Side-chain changes in a minibinder against the thioesterase YigI

The target was the bacterial medium/long-chain acyl-CoA thioesterase YigI.

Target sequence: MLSTGQGILASQPFSALLGAELTAFAPGLATIELANRADFAQQFGLVHGGVLSYLADNALTFAGGTVLGASVLTAEYKINYVRAARGERLIARATVIAATARQAVCRCDVFIVSNGSETLCATAQGTIVKTGD

Starting binder sequence: GEFKNYEFTVEFNGKTYLAQVNVFIEEDEDGNVISITATITVFELDEDTGTRTQVVQQEIPDYNDLESLSGIDPELRDLIIETLKAQ

This is the structural model for those sequences.
Amino acid sequence: MLSTGQGILASQPFSALLGAELTAFAPGLATIELANRADFAQQFGLVHGGVLSYLADNALTFAGGTVLGASVLTAEYKINYVRAARGERLIARATVIAATARQAVCRCDVFIVSNGSETLCATAQGTIVKTGD
Amino acid sequence: GEFKNYEFTVEFNGKTYLAQVNVFIEEDEDGNVISITATITVFELDEDTGTRTQVVQQEIPDYNDLESLSGIDPELRDLIIETLKAQ
């Protein structure tokens, strides 16, 4: 299951550009990690909120994909940026809260890692929908 | 399929651990259970600062085999399993 998800992630040019890695992919669960880089910074040197949003959006979609299949899109999500992010690595952990045949409601928490310790920097919830038939 | 997500803390050797257990129950068209998969993630938690450190994350393909969780003290594992069963 993980290797299949890693192939899907690698097929996304934007994810490849950012260097994202899928590190967990199991029924109802997906984790995407991203090494921090200087060009992810906003004007004060913190991780730009757009990077946190990319991680949450994609992790929510992968979590939903574990139960809906590969043909899914994010219909909507909300994100709260709860703490400034400064560190070496970002981890987005998404889980499915509930699903029907055609949609999944997922949660994602985004963590910044510094010296091996993780701190919550964003939290999100969203709806993932099956596309097509 | 049905999801059951559990989150709880346990105290072990003077430390607080956070366990997250994500369970997926797969059924066929007749409602018969095909599989029950669990993913267990354990963190050492500092409740005062809100920080956590991941100790283990393991997918257990058969829910009947929770004792296969490895990479932590067996007594901590058993405490987590006992607490999970009390949920």
């Amino acid at each position: 299951m993980l290797s299949t998800g890693q192939g899907i992630l690698a097929s996304q040019p934007f994810s490849a550009l950012l260097g994202a890695e899928l590190t967990a992919f199991a029924p109802g669960l997906a984790t995407i990690e991203l090494a921090n880089r200087a060009d992810f910074a906003q004007q004060f040197g913190l991780v730009h909120g757009g990077v946190l949003s990319y991680l949450a959006d994609n992790a929510l979609t992968f979590a939903g994909g574990t139960v809906l299949g590969a043909s899914v899109l994010t219909a909507e999500y909300k994100i709260n940026y709860v703490r400034a992010a400064r560190g070496e690595r970002l981890i987005a952990r998404a889980t499915v809260i509930a699903a029907t045949a055609r949609q999944a409601v997922c949660r994602c928490d985004v963590f910044i890692v510094s010296n091996g310790s993780e701190t919550l920097c964003a939290t999100a919830q969203g709806t993932i929908v099956k596309t097509g038939d | 399929g049905e999801f059951k997500n559990y989150e709880f803390t346990v105290e072990f050797n003077g430390k607080t651990y956070l366990a997250q257990v994500n369970v997926f129950i797969e059924e066929d068209e007749d409602g018969n259970v095909i599989s029950i998969t669990a993913t267990i993630t354990v963190f050492e938690l500092d409740e005062d600062t809100g920080t956590r450190t991941q100790v283990v994350q393991q997918e257990i393909p058969d829910y009947n085999d929770l004792e296969s969780l490895s990479g932590i003290d067996p007594e901590l594992r058993d405490l987590i399993i006992e607490t999970l069963k009390a949920q």

All structures and outcomes described here were computed from models of the binding interface, and none was measured.

The first mutant carried N22->L, in strand 2 of the binder, and the change was computed to be unfavorable. It replaced a polar amide with a hydrophobic side chain of similar size. Neither version of the binder could be placed reliably on the target, so no contact explained the result. The starting design remained the template, meaning the best design so far, from which each mutant was made and against which it was judged.

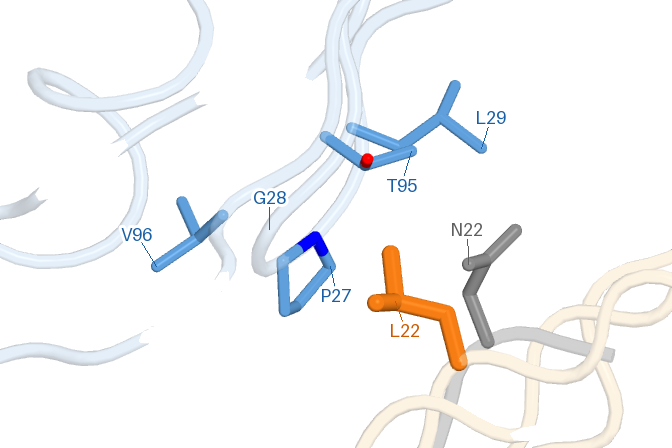
Binder change N22->L, with the old side chain in gray, the new one in orange, and target residues P27, G28, L29, T95 and V96 in blue. Only one of the repeated predictions is pictured each time, with dashes for its possible hydrogen bonds; some don't hold up in repeat predictions, and the text doesn't count them.

With F43->I, in binder strand 3, predicted affinity decreased. Isoleucine kept the position hydrophobic, and its branched side chain generally suits a β-strand. The docking was uncertain both before and after, however, so the loss could not be traced to the interface. F43 was retained.

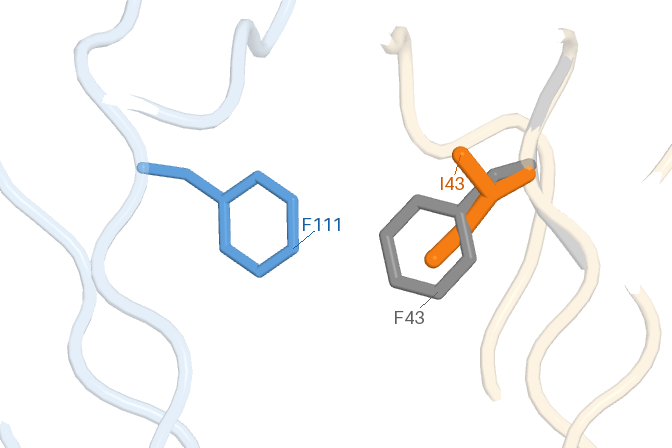
Binder change F43->I with target F111, the old binder superimposed on the new pose.

The change R52->A, in binder strand 4, made the modelled interface deteriorate. A long, positively charged side chain was cut back to a methyl group. Without a dependable model of either complex, it was unclear whether length or charge mattered, and the template kept its arginine.

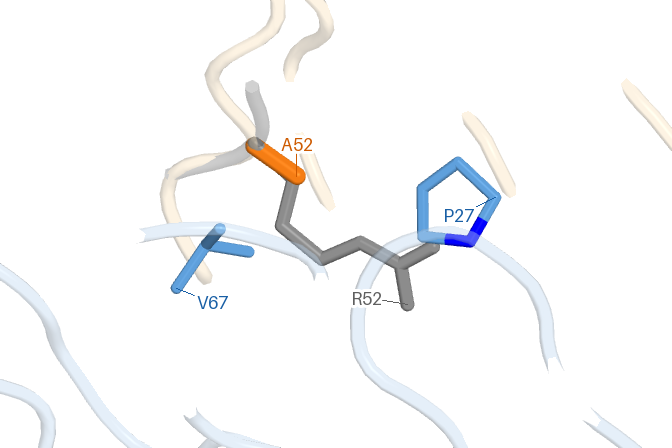
Binder change R52->A with target P27 and V67, the old binder superimposed on the new pose.

In binder strand 1, F3->R lowered predicted affinity. The change exchanged an aromatic ring for a flexible, charged group that is costly to bury. The binding mode remained unresolved with either residue, and the mutant was set aside.

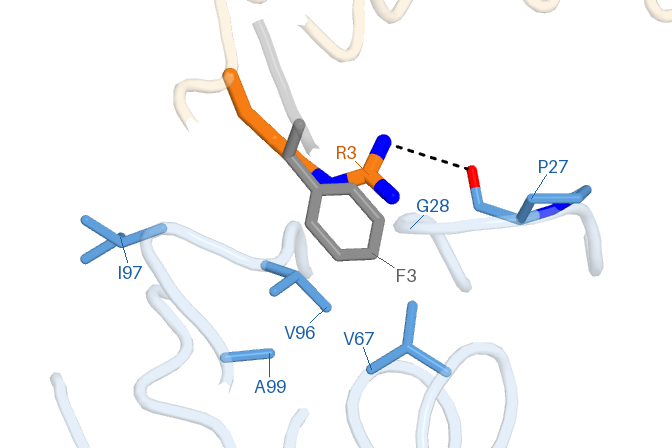
Binder change F3->R with target P27, G28, V67, V96, I97 and A99.

Another change in binder strand 3, F43->K, was computed to be unfavorable. Lysine, like isoleucine before it, removed the ring without giving the binder a definite position on the target. There were no trustworthy contacts to compare, and the template stayed as it was.

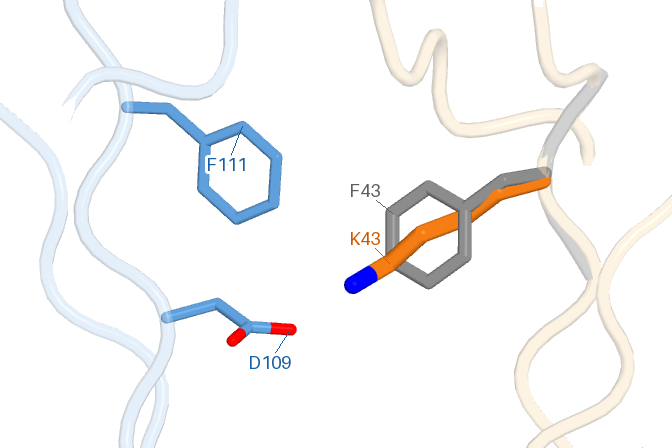
Binder change F43->K with target D109 and F111, the old binder superimposed on the new pose.

The mutant T51->H, in binder strand 4, left predicted affinity essentially unchanged. Threonine and histidine differ in shape, but both are polar and can form hydrogen bonds. The placement of the binder was doubtful with either, and the change was not carried forward.

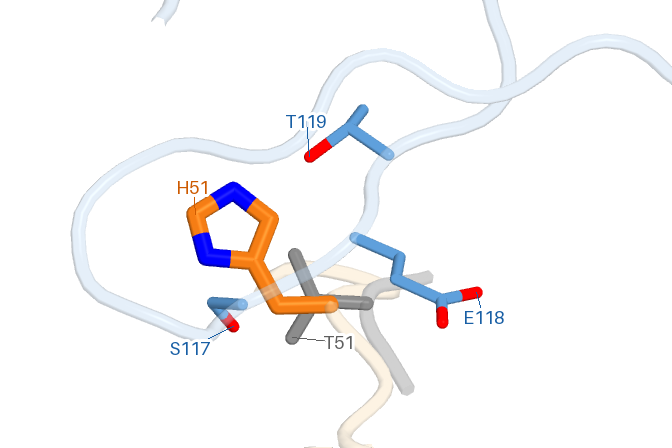
Binder change T51->H with target S117, E118 and T119.

When F24->K was introduced into binder strand 2, the modelled interface deteriorated. Replacing a large hydrophobic residue with a charged one can affect a binder's own fold as well as its surface. The complexes were too uncertain to distinguish these possibilities, and F24 was kept.

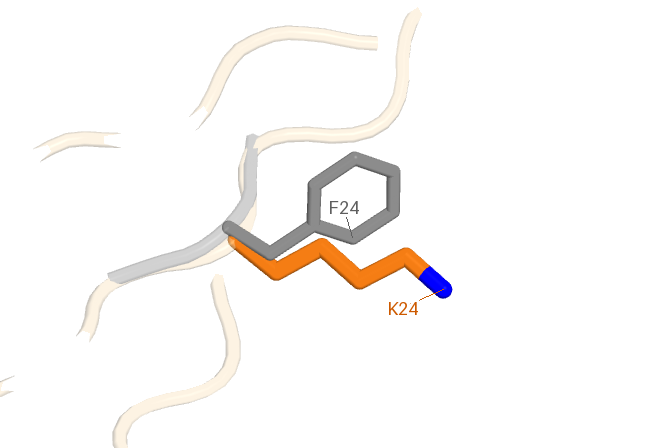
Binder change F24->K, the old binder superimposed on the new pose, with no target residue near enough to draw.

The change F3->Y, in binder strand 1, was computed to be unfavorable. Tyrosine preserved the ring and added only a hydroxyl group. Together with the arginine mutant, this suggested that added polarity was unwelcome at position 3, although the docking was still too ambiguous to show why. The template kept F3.

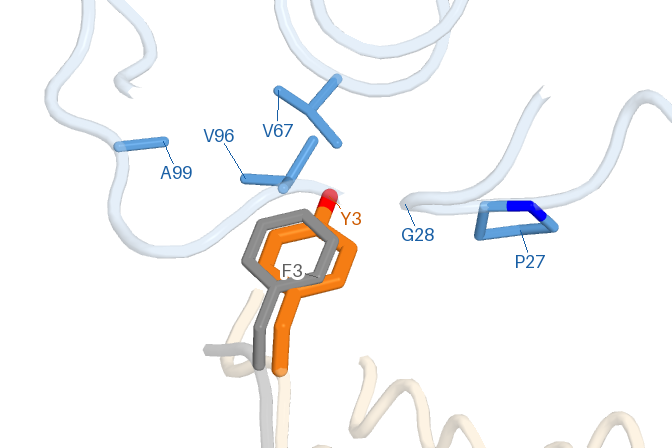
Binder change F3->Y with target P27, G28, V67, V96 and A99.

With Q54->F, in binder strand 4, predicted affinity increased, and the mutant became the template. The binder now took up a definable position. Its F3 lay against target G28, V67 and V96, its N5 hydrogen-bonded to the backbone of target V96, its N22 rested on target L29, and its R52 met target F111 and E118. F54 itself made no consistent contact with the target, so direct packing did not explain the gain. Phenylalanine is well suited to β-strands and may have helped indirectly by steadying strand 4.

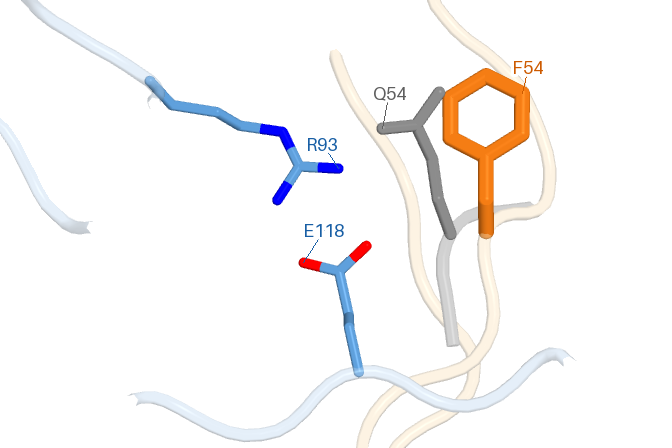
Binder change Q54->F with target R93 and E118.

On this template, R52->Y caused a large decrease in predicted affinity. Binder R52 had lain against target F111 and E118, with a hydrogen bond between its main chain and that of E118. With tyrosine, the binder no longer had a reliable placement. An aromatic ring might seem a natural partner for target F111, but it probably could not reproduce the flexible reach of arginine or its positive charge beside a glutamate. The change was discarded.

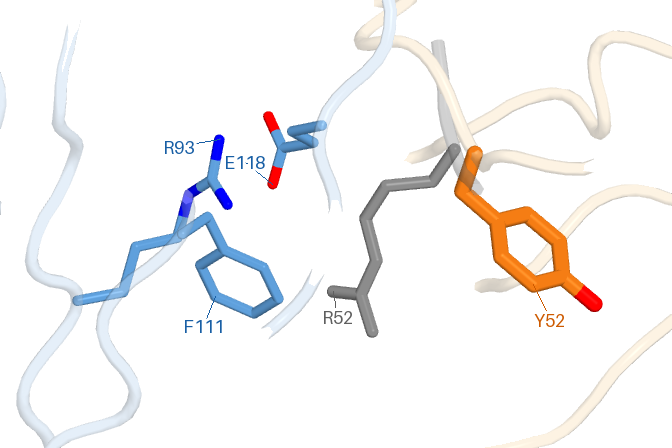
Binder change R52->Y with target R93, F111 and E118, the mutant superimposed on the template's pose.

At the same binder position, R52->D was computed to be strongly unfavorable. The arginine's contacts with target F111 and E118 gave way to an uncertain docking. Aspartate offers little surface for packing, and in the template's arrangement it would have brought a negative charge toward target E118. Either feature could have contributed, and R52 stayed.

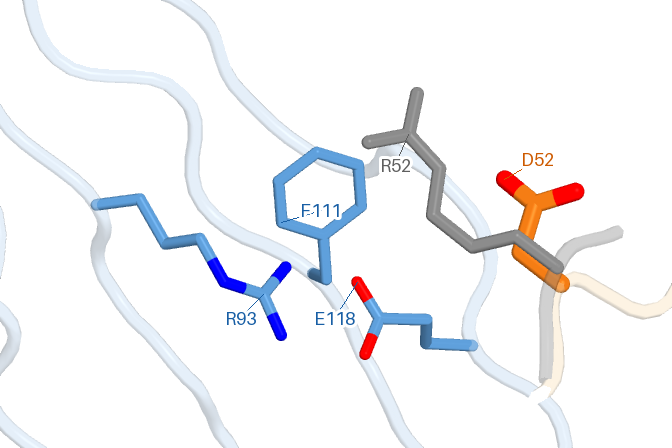
Binder change R52->D with target R93, F111 and E118, the mutant superimposed on the template's pose.

The change N5->R, in binder strand 1, made the modelled interface deteriorate. Binder N5 had formed a hydrogen bond to the backbone of target V96, whereas the mutant could not be positioned with confidence. A short amide is well suited to the exposed backbone groups of a strand, and the much longer arginine probably could not keep that geometry. N5 was retained.

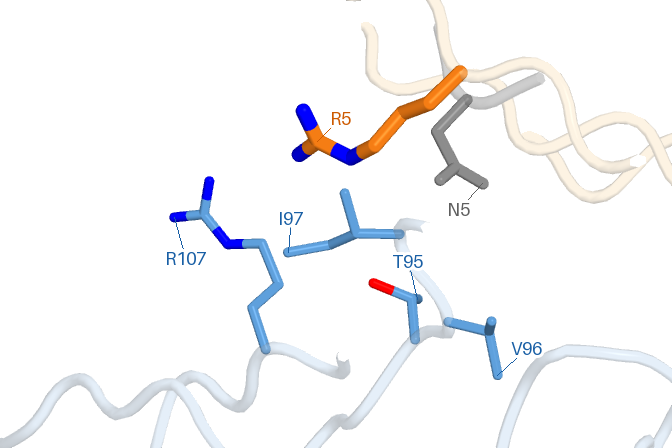
Binder change N5->R with target T95, V96, I97 and R107.

For N22->E, in binder strand 2, predicted affinity decreased. The asparagine had rested against target L29, and with glutamate the binding mode became unclear. A charge beside a leucine may have been costly, but hydrophobicity alone was an incomplete explanation, since N22->L had also been unfavorable in the starting design. The template was unchanged.

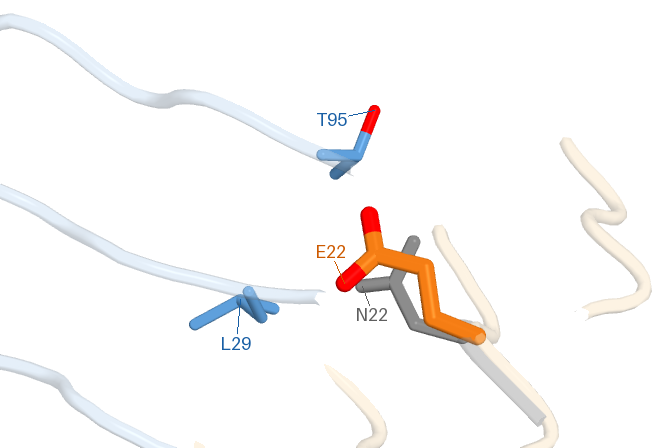
Binder change N22->E with target L29 and T95, the mutant superimposed on the template's pose.

The mutant R52->L, in binder strand 4, was computed to be unfavorable, though less so than the tyrosine and aspartate mutants. The contacts with target F111 and E118 again gave way to an unreliable docking. Leucine can mimic the hydrocarbon stem of arginine but lacks its charged tip. Since alanine, tyrosine, aspartate and leucine had all fallen short, the position appeared to favor length combined with positive charge, and arginine was kept.

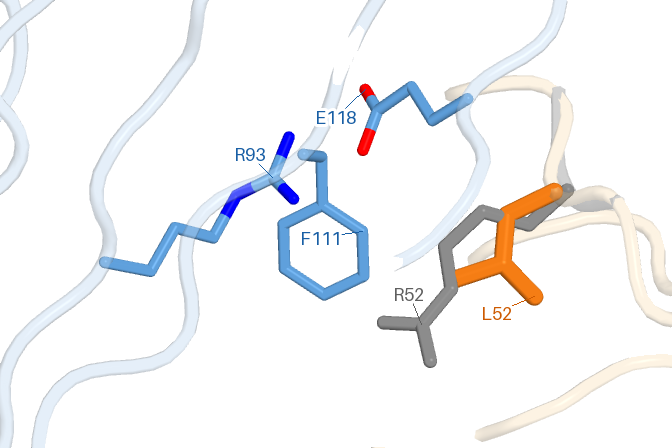
Binder change R52->L with target R93, F111 and E118.

With F3->S, in binder strand 1, the modelled interface deteriorated sharply. The ring had covered a nonpolar patch formed by target G28, V67 and V96, and the serine mutant had no well-defined position. Serine was presumably too small and polar to cover that surface. The arginine and tyrosine results fitted the same preference for a large, wholly nonpolar side chain, and F3 remained in the template.

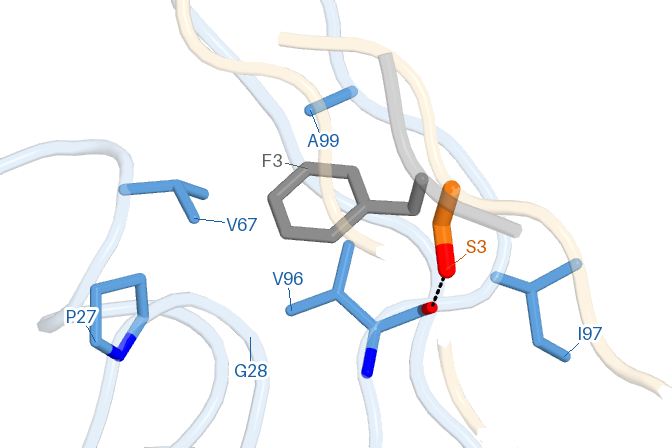
Binder change F3->S with target P27, G28, V67, V96, I97 and A99.

The change Q20->E, in binder strand 2, was computed to be favorable and was carried forward alongside F54. It added a negative charge with almost no difference in shape. Neither glutamine nor glutamate made a persistent contact with the target, but elsewhere binder R52 gained a salt bridge with target E118. The benefit therefore seemed indirect, perhaps an effect of longer-range electrostatics, and the contacts at position 20 did not account for it.

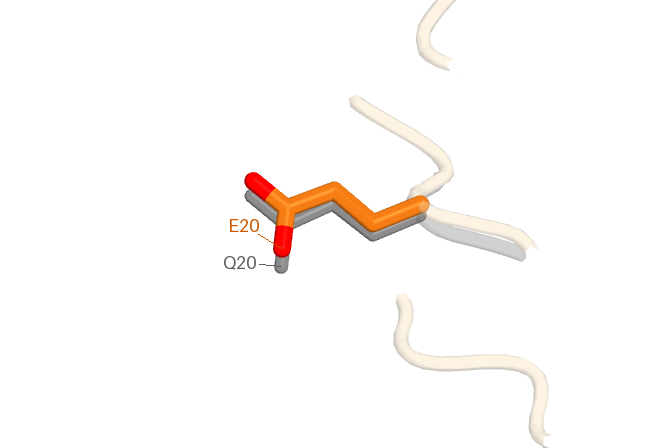
Binder change Q20->E, with no target residue near enough to draw.

In binder strand 3, F43->V produced a large increase in predicted affinity, and the mutant became the template. The phenylalanine had leaned on target R93. The valine instead met target F111, a nonpolar partner suited to its methyl groups, and the binder shifted on the target. Binder E20 formed a salt bridge with target R107, binder F3 reached target A99, and binder R52 made a main-chain hydrogen bond with target L120 while moving away from the like charge of target R93. In exchange, binder N5 lost its hydrogen bond to target V96, and binder N22 left target L29.

In this arrangement it was binder F54 that lay against target R93, F111 and E118 and bonded to the main chain of E118, as though strand 4 had slid along its partner strand. The smaller residue at position 43 may have made room for this movement. Removing the ring was not a sufficient explanation, because lysine and the closely related isoleucine had both been unfavorable. Those mutants lacked F54 and E20, however, so the difference could have reflected the compactness of valine, the altered template, or both.

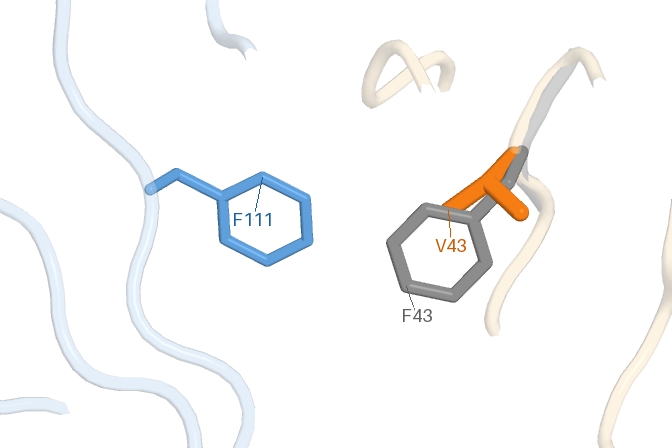
Binder change F43->V with target F111, the old binder superimposed on the new pose.

The change F54->N, in binder strand 4, was computed to be strongly unfavorable. Asparagine kept no regular contact with the target, whereas phenylalanine had engaged target R93, F111 and E118. The binder shifted, and its F3 left target A99, its V43 left target F111, and its E20 lost the salt bridge to target R107. Binder T51 gained a contact with target T119, and features of the earlier arrangement returned, with binder N5 bonded to the backbone of target V96 and binder R52 close to the positive charge of target R93. The ring thus appeared to anchor the newer arrangement, probably by covering target F111 and the hydrocarbon parts of the neighboring charged side chains. F54 was retained.

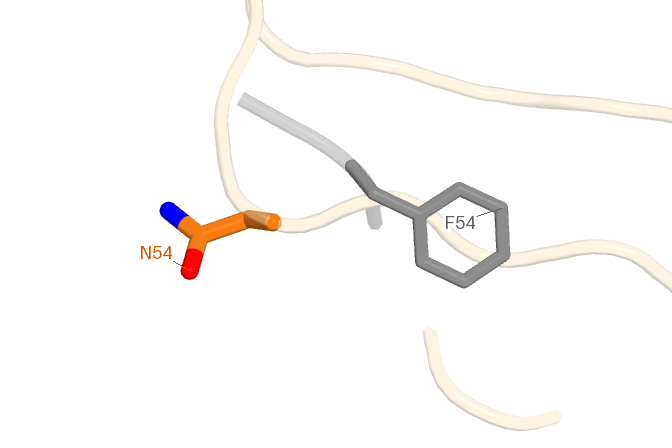
Binder change F54->N, the old binder superimposed on the new pose, with no target residue near enough to draw.

With E59->V, farther along binder strand 4, the modelled interface improved, and the change was kept. The glutamate had only grazed target A26 and P27, and the valine made similarly light contact with target L29. The clearer differences lay in strand 1. Binder F3 gave up target G28 and V67 for I97 and A98, and binder N5 gained a hydrogen bond to the backbone of target I97. Replacing a charge near nonpolar target residues with a strand-favoring side chain may have let the binder settle more closely along that target strand, although the contacts of V59 itself were too slight to establish this.

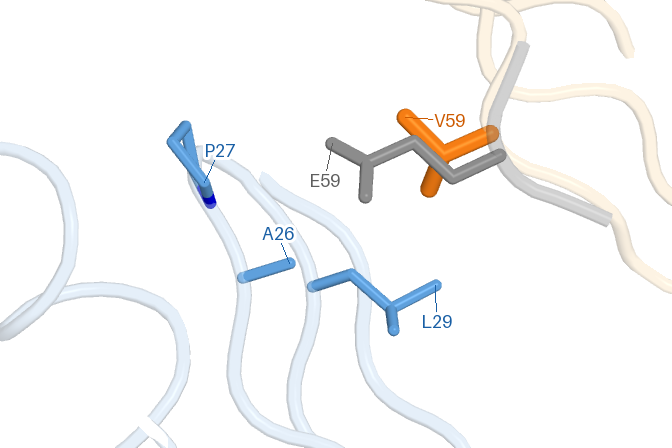
Binder change E59->V with target A26, P27 and L29.

The best design overall combined Q20->E, F43->V, Q54->F and E59->V. Its predicted affinity was far higher than that of the starting design, and its interface was modelled with confidence.

Final binder sequence: GEFKNYEFTVEFNGKTYLAEVNVFIEEDEDGNVISITATITVVELDEDTGTRTFVVQQVIPDYNDLESLSGIDPELRDLIIETLKAQ

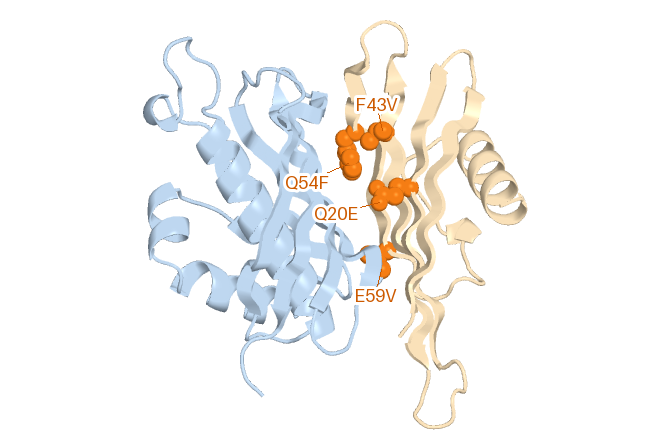
The whole final complex, with the target in pale blue, the binder in pale orange, and the side chains that differ from the starting design as orange spheres.

Taken together, the predictions favored a binder that laid its strands against those of YigI, combining backbone hydrogen bonds with nonpolar packing. In one region, they favored phenylalanine at binder position 54, against target R93, F111 and E118, and a compact valine at position 43, also against target F111. Arginine was preferred at binder position 52, which finally rested on target L120, and the main chains of binder residues 52 and 54 paired with those of target L120 and E118, respectively. In another region, they favored phenylalanine at binder position 3, across target V96 to A99, and a short amide at position 5, bonded to the backbone of target I97.

Around these anchors, the predictions favored glutamate at binder position 20, which paired with target R107 despite lying near the like charge of target D109, and valine over glutamate at binder position 59. Binder T51 hydrogen-bonded to target R83 and binder Q57 lay against target L29, although no mutant established the value of either contact. The changes to avoid, each judged only on the template of its time, were polar or charged groups at binder position 3, arginine at 5, leucine or glutamate at 22, lysine at 24, isoleucine or lysine at 43, any of the tested replacements for R52, and loss of the aromatic ring at 54.